# Fitting a minibinder to a DUF4375 protein

The target was a DUF4375 domain-containing protein from Cytophagales: MSEDNKYDFSKIFDKILHRPIYSRLTNDLIKSTPDEDLTQLIIDNIEVNNKGKSDGDLYSVLTAGQKIIYSTYVLETQIFNGGFGGFYVNTQCALNQFLERDLIAIGAKSLADIVRSANEMSVLILADKAEPEQLYPLDIEFRKVIDVDSLDARRVTYIKGSKEQFISA

The starting design was a 71-residue minibinder: MSKDKLGLVSFTVSVIGKKKEINIKDKEDLVNKVKKAVEKLSNELKLTPKEAKHVDRSILFRIRRFLYKLD

The two are predicted to dock like this:
Amino acid sequence: MSEDNKYDFSKIFDKILHRPIYSRLTNDLIKSTPDEDLTQLIIDNIEVNNKGKSDGDLYSVLTAGQKIIYSTYVLETQIFNGGFGGFYVNTQCALNQFLERDLIAIGAKSLADIVRSANEMSVLILADKAEPEQLYPLDIEFRKVIDVDSLDARRVTYIKGSKEQFISA
Amino acid sequence: MSKDKLGLVSFTVSVIGKKKEINIKDKEDLVNKVKKAVEKLSNELKLTPKEAKHVDRSILFRIRRFLYKLD
Repeated sequence: MSEDNKYDFSKIFDKILHRPIYSRLTNDLIKSTPDEDLTQLIIDNIEVNNKGKSDGDLYSVLTAGQKIIYSTYVLETQIFNGGFGGFYVNTQCALNQFLERDLIAIGAKSLADIVRSANEMSVLILADKAEPEQLYPLDIEFRKVIDVDSLDARRVTYIKGSKEQFISA
Repeated sequence: MSKDKLGLVSFTVSVIGKKKEINIKDKEDLVNKVKKAVEKLSNELKLTPKEAKHVDRSILFRIRRFLYKLD
């Protein structure tokens, strides 16, 4: 059952490789950026200004708005890579304590509840009191919620309502 | 991140926990090999259109971080 799932991956990657990356954001740039590109604009700005930092070190120097966008984006992308287990390994658990708060800040309460449960499970797993496979139902639950309630739409709404969090002084 | 003695850098494509390691020569090679790996894994997983879109975003995020480390 072969599906032609190209969004034209070649064109998408080419667009990504050659897109402009801004070390400084302005109100006008945010206003003129299409909704589907807005989160990436913010993430690109965060990362270009914090090269070489771990996720925890990077997170620690962000504004409240940048923290919200960064942590929820990293979580979402990692879930679609390797689930909560992959997220915890790849971030060295550095974002765990902030995720519930950051998700609530953009109204994603169902996801915040799932993350609370996953974080509790991760503590047990790291203490050898639970198996990594016990995270899998939470991975599934997270993906189901996002399928019907776009987390990116919530990020976009937040960015537009809080532009001062993302622009340079 | 550094290239090995043959000028190659290792990159792991991960789609919903299924992984494929590829060796990358340059940016064009990255695009070609990642596309093939994502197509193979996505077909094996029978992803819905929304799942495929999320996977694409996750792959693009990883590509971007990978490229930053090359600079």

The site was mostly helical. The target's Y7, F9, F13, I16 and L17 formed a hydrophobic patch that met both binder helices. The second helix also reached the target's acidic D44, E47 and D55, while a binder strand and loop lay against the target's F80 and N81.

All structures and binding outcomes here were computed predictions, not measurements. Each variant was built from the best design so far, called the reference, and compared with it.

## The second helix and its charged partners

The first variant changed K to V at position 53 and R to K at position 64. K53 had rested on the target's Y7, while R64 had formed a salt bridge with the target's D44, close to its like-charged R19. Our calculations indicated that the pair disfavored complex formation, and the starting design stayed. No reliable pose emerged to explain why.

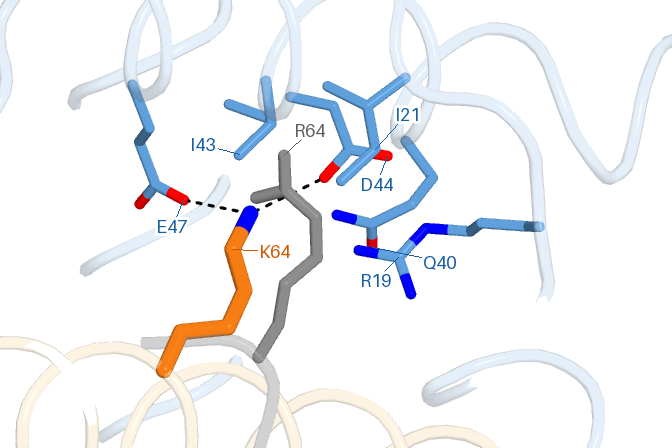
R to K at position 64 near target R19 and D44, with the old side chain gray, the new one orange and target residues blue. The close-ups each come from a single predicted structure, whose polar contacts are dashed; the text counts only contacts that most of the models share.

Next came R to F at position 57 and D to Q at position 71. R57 had paired with the target's D152, and the terminal D71 had no lasting partner. If tested, this variant should come out behind the reference. It could not be placed with confidence, so losing the charge at 57 was only a possible cause.

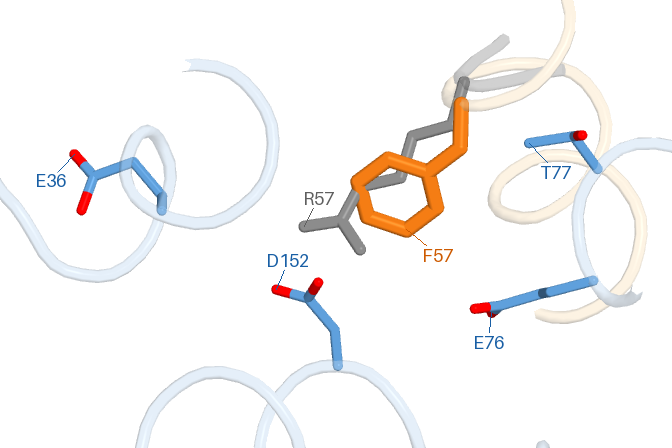
R to F at position 57, overlaid on the reference pose near target E36, E76 and D152.

## The loop and the hydrophobic patch

Another variant changed I to F at position 16 and D to A at position 56. In the loop, I16 had touched the target's F80 and R143 and made backbone hydrogen bonds with its F80 and N81. In the second helix, D56 had lain against the target's Y7 and F9. Relative to the reference, the variant was predicted to bind better, and it took over.

F16 kept the packing and the bond to target N81, A56 sat on target F9, and the binder's K35 gained a salt bridge with target D14. Removing a carboxylate from an aromatic surface may have helped, though neither replacement was tried alone.

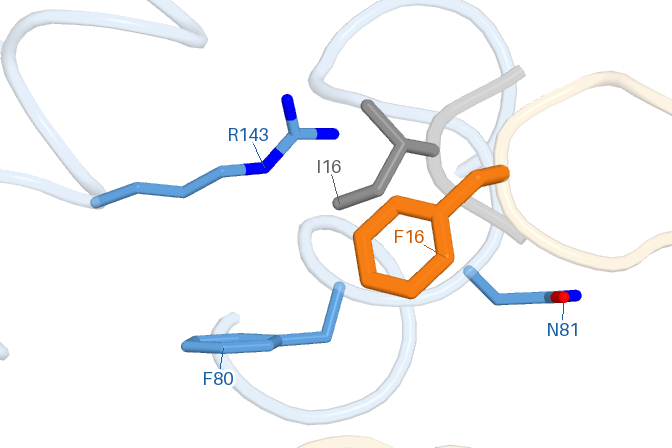
I to F at position 16, beside target F80, N81 and R143.

K to F at position 35 was paired with F to L at position 61. K35, in the first helix, had contacted the target's S10, F13 and D14, and F61 its E47 and V74. In this binder, the pair was predicted to reduce binding. F35 met target F13 and L17 but gave up the polar bonds, while L61 retained only target V74. Either loss could have mattered.

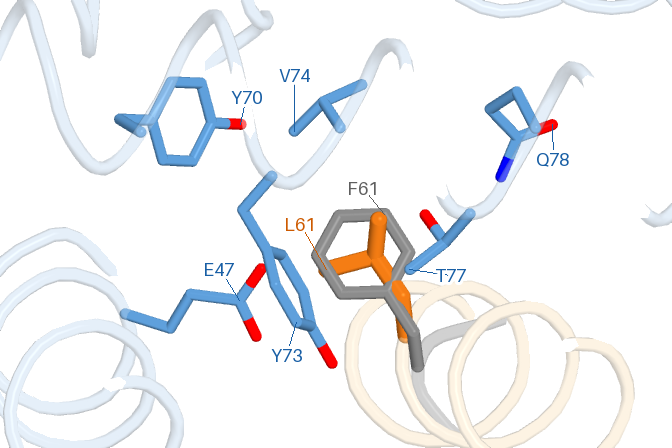
F to L at position 61, among target E47, Y73 and V74.

V to A at position 34 trimmed a first-helix residue that by then had no steady target contact. The calculations indicated that this favored complex formation, and it was carried forward. A34 found no partner either. The binder's S14 regained a hydrogen bond to the backbone of target N81, but nothing local explained the gain.

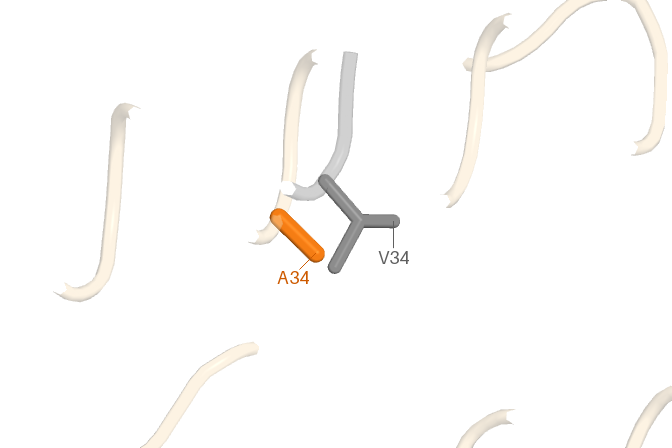
V to A at position 34, with no target residue near enough to draw.

The next replacements were F to M at position 16 and P to A at position 49. F16 had leaned on the target's F80 and R143, and P49, at the start of the second helix, on its D4 and Y7. In a test, this variant would be expected to beat the reference, so both were kept. M16 packed against target F80 and made backbone hydrogen bonds with F80 and N81, while A49 retained target Y7. A flexible methionine may have let the loop settle more comfortably.

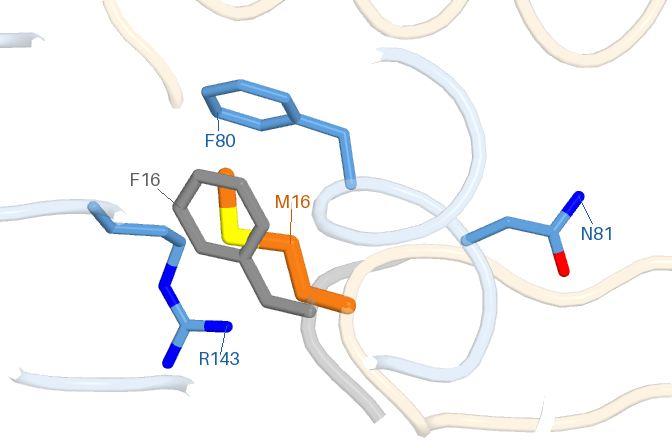
F to M at position 16, beside target F80, N81 and R143.

## Along the two helices

R to K at position 57 altered a residue that now touched the target's I16 and hydrogen-bonded to the backbone of its E36. Relative to the reference, predicted binding was about the same, and arginine stayed. Lysine still reached target I16, suggesting that another long, positive side chain could serve here.

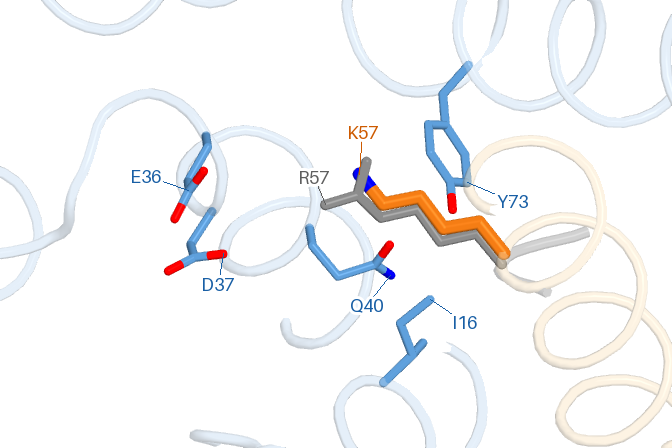
R to K at position 57, near target I16, E36 and Q40.

A broader variant changed V to A at position 31, L to K at position 47, L to Y at position 60 and F to M at position 61. V31 and L60 had covered the target's F13 and L17, L47 had made a backbone hydrogen bond to its Y7, and F61 had nestled among its I43, E47, Y73 and V74. The set was predicted to reduce binding sharply. No dependable pose remained, though disturbing several hydrophobic contacts at once was a plausible cause.

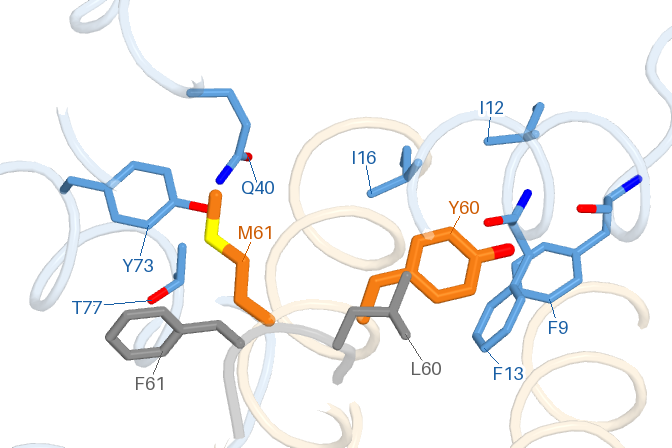
L to Y at position 60 and F to M at position 61, overlaid on the reference pose near target F13, I16 and Y73.

K to E at position 35 came with A to P at position 49. K35 had bonded to the target's S10 and D14, and A49 had touched its Y7. Our calculations indicated that the pair strongly disfavored complex formation. E35 kept only target F13, and P49 merely grazed target N5 and D8. Reversing the charge that had paired with target D14 seemed a likely cost.

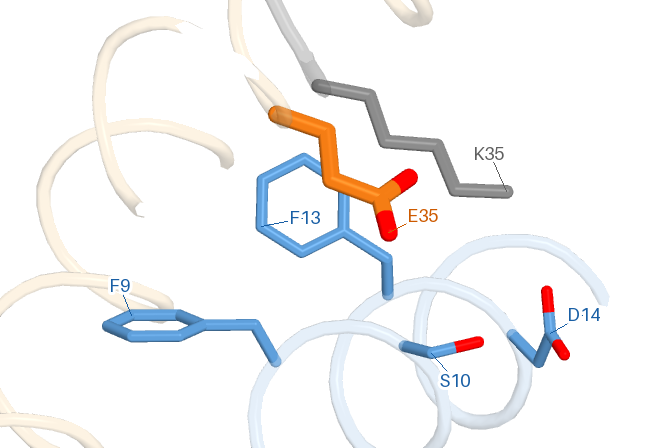
K to E at position 35, near target S10, F13 and D14.

Then came E to D at position 39 and Y to N at position 68. E39 had contacted the target's F9, and Y68 its E47 and K51. If tested, the variant should come out level with the reference, and it was not adopted. D39 still met target F9 and N68 target K51, so the shorter side chains apparently sufficed.

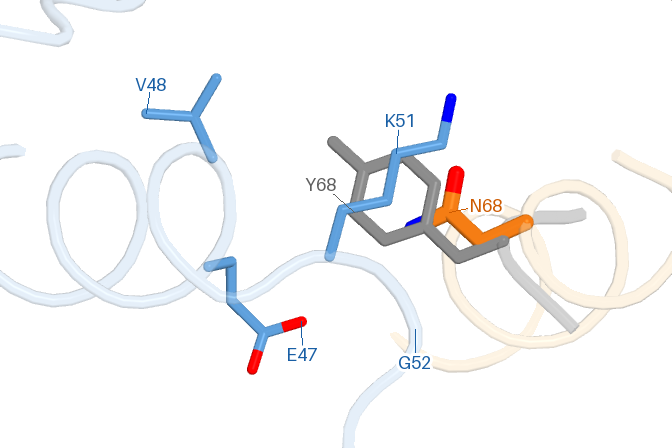
Y to N at position 68, near target E47, V48 and K51.

A to R at position 52 enlarged a second-helix residue that had sat against the target's Y7. Relative to the reference, it was predicted to bind worse. Arginine only brushed target Y7 and F9, and the binder's L47 lost its hydrogen bond to that tyrosine. The space probably suited a small side chain.

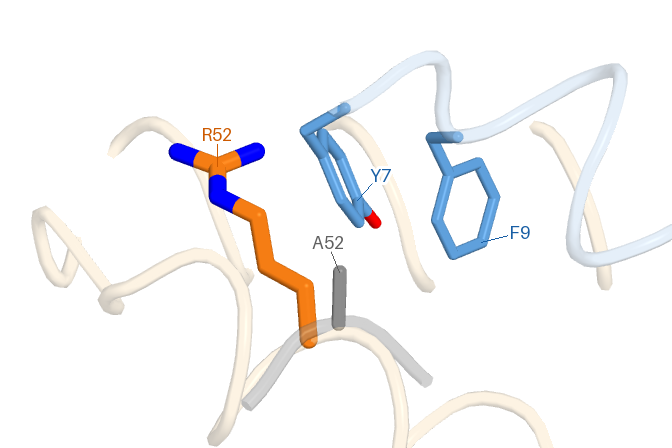
A to R at position 52, beside target Y7 and F9.

R to N at position 57 was combined with R to G at position 65. R57 had contacted the target's I16 and E36, while R65 had formed salt bridges with its E47 and D55 and a hydrogen bond with its Y70. In this binder, the pair greatly reduced modelled binding. N57 still touched target I16, but G65 held nothing. Losing that charged network probably hurt, and glycine may also have loosened the helix.

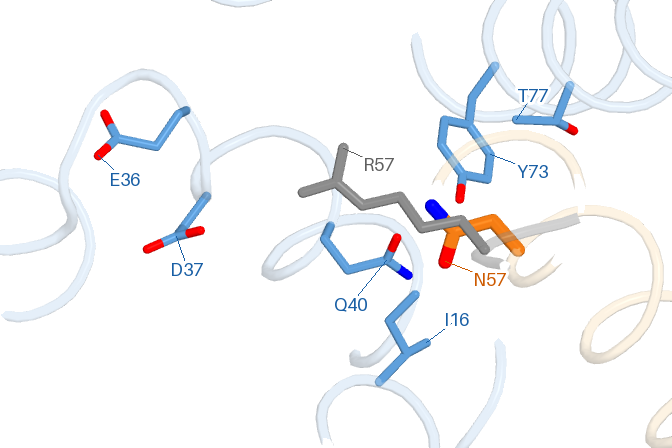
R to N at position 57, near target I16, E36 and Q40.

The following variant changed A to Y at position 49 and H to N at position 54. A49 had touched the target's Y7, and H54 its E76 and F80. The calculations indicated a roughly neutral effect, leaving the reference in place. Y49 added target I12 while N54 kept only target F80, so a gain may have offset a loss.

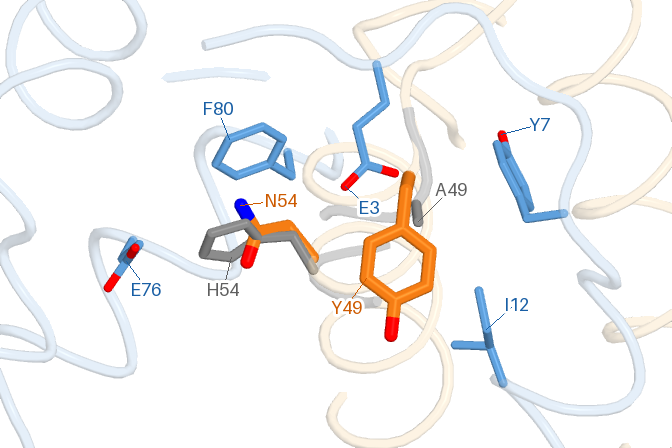
A to Y at position 49 and H to N at position 54, near target Y7, I12, E76 and F80.

A to P at position 49, next to the target's Y7, was then tried alone. If tested, it should roughly match the reference, which kept its alanine. Proline lay against target N5 and Y7. This tolerance suggested that M16 had driven the earlier gain, and E35 the earlier steep loss, when each accompanied a replacement at 49.

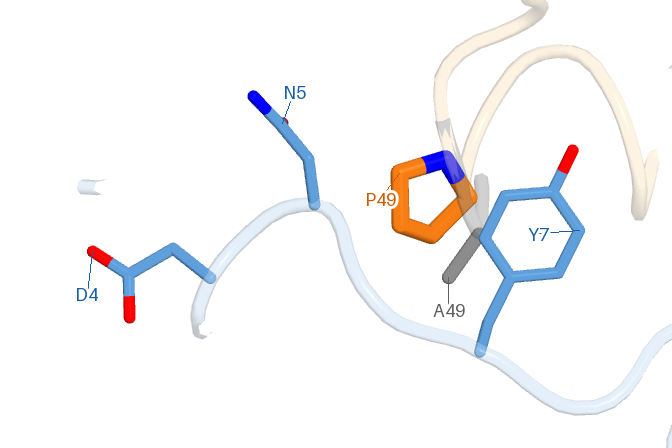
A to P at position 49, near target D4, N5 and Y7.

Another variant changed V to W at position 31, H to Q at position 54, V to D at position 55 and R to W at position 65. V31 had covered the target's F13 and L17, H54 and more faintly V55 had met its F80, and R65 had bridged its E47 and D55. Relative to the reference, predicted binding was far worse. With no trustworthy pose, added bulk, a new charge near an aromatic ring and lost salt bridges all remained suspects.

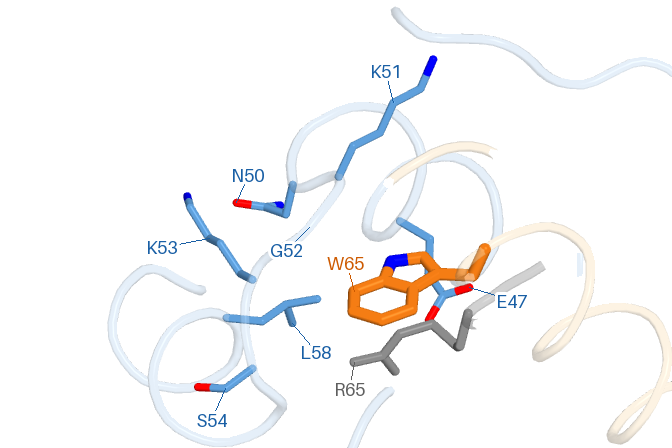
R to W at position 65, overlaid on the reference pose near target E47, K51 and L58.

S to Q at position 42 came with R to G at position 57. S42, in the first helix, had skimmed the target's F9, and R57 had reached its I16 and E36. The pair was predicted to weaken binding greatly. Q42 met target Y7 and F9, G57 only grazed target Y73, and the binder's R65 lost its salt bridge to target E47. A mid-helix glycine may have unsettled the neighboring contacts, although Q42 could have contributed.

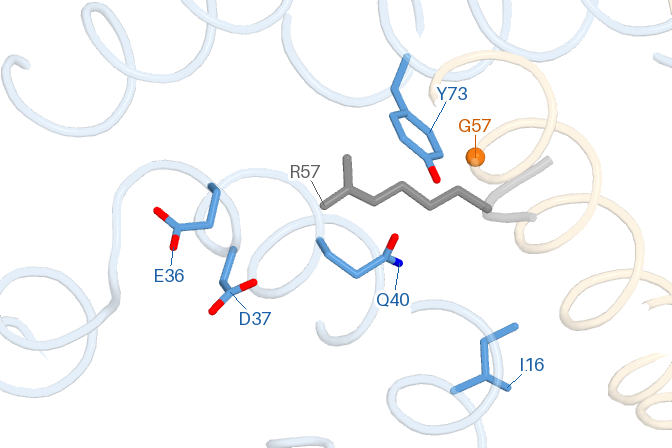
R to G at position 57, near target I16, E36 and Y73.

## The charged edges of the hydrophobic patch

The next variant changed A to P at position 49, R to K at position 57, L to D at position 60 and R to I at position 64. A49 had touched the target's Y7, R57 its I16 and E36, and L60 its F13, I16 and L17. R64 had paired with target D44 while sitting near target R19. Our calculations indicated that the set favored complex formation, and it became the reference.

D60 formed a salt bridge with the target's R19 and lay against its I12 and I16. K57 hydrogen-bonded to target Q40, while P49 and I64 made only light contact. In the first helix, K27 and E28 gained target L17, and K35 lost its bridge to target D14. Offering target R19 an opposite charge while removing a like one may have been the benefit, but that was not isolated.

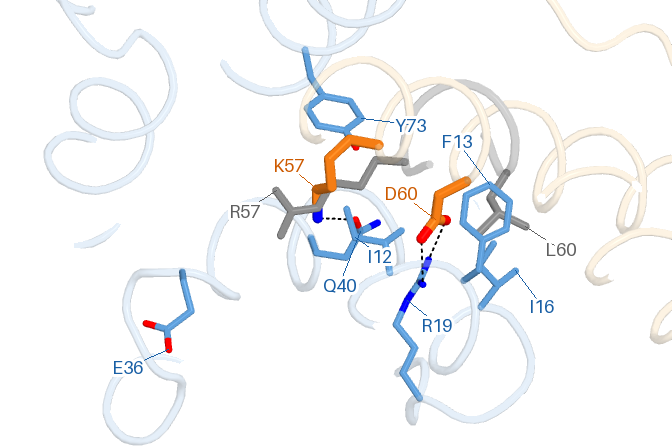
R to K at position 57 and L to D at position 60, near target I12, I16, R19 and Q40.

K to E at position 35 was then paired with V to A at position 38. Both old residues had packed against the target's F9 and F13, and K35 also against its S10. If tested, this variant should come out level with the reference, so it was not kept. Both new residues retained the aromatic contacts, and E35 bonded to the backbone of target S10 despite the nearby negative charge of target D14. The reversal perhaps cost less now because the reference had no salt bridge there to lose.

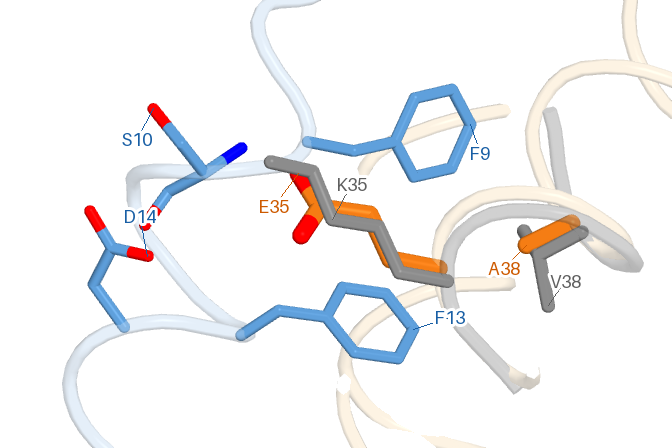
K to E at position 35 and V to A at position 38, near target F9, S10, F13 and D14.

## What this target wants from a binder

The best design overall was: MSKDKLGLVSFTVSVMGKKKEINIKDKEDLVNKAKKAVEKLSNELKLTPKEAKHVAKSIDFRIIRFLYKLD

It differed from the start by M16, A34, A56, K57, D60 and I64. Its interface was modelled with confidence, and it was predicted to bind far better than the starting design.

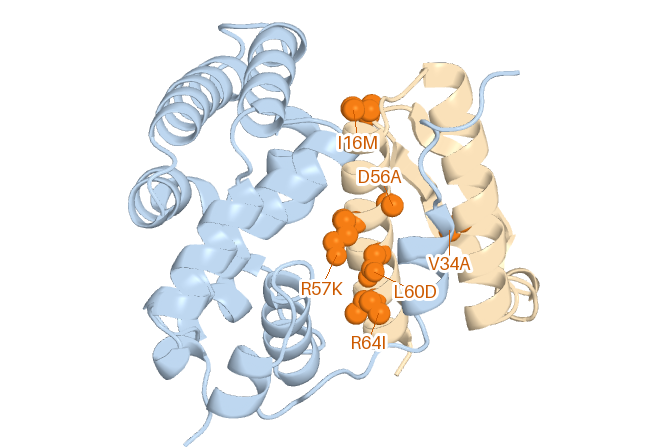
The whole final complex, with the target pale blue, the binder pale orange and side chains that differ from the start as orange spheres.

The predictions favored covering the target's hydrophobic patch with compact, nonpolar side chains such as the binder's V31, A52 and A56. They preferred methionine at binder position 16, where the loop backbone paired with target F80 and N81, and alanine at 34 for reasons the contacts left open.

Along the second helix, the favored design placed F61 against target I43, Y73 and V74, and R65 against target E47 and D55. It kept a long, positive residue at 57, and met target R19 with an acid at 60 and an uncharged residue at 64. Most of this evidence came from combined replacements. Binder positions 39, 49 and 68 appeared more forgiving.

The predictions argued against arginine at 52, against an acid at 35 while lysine there paired with target D14, and against combinations that put glycine in the second helix or removed F61 or R65.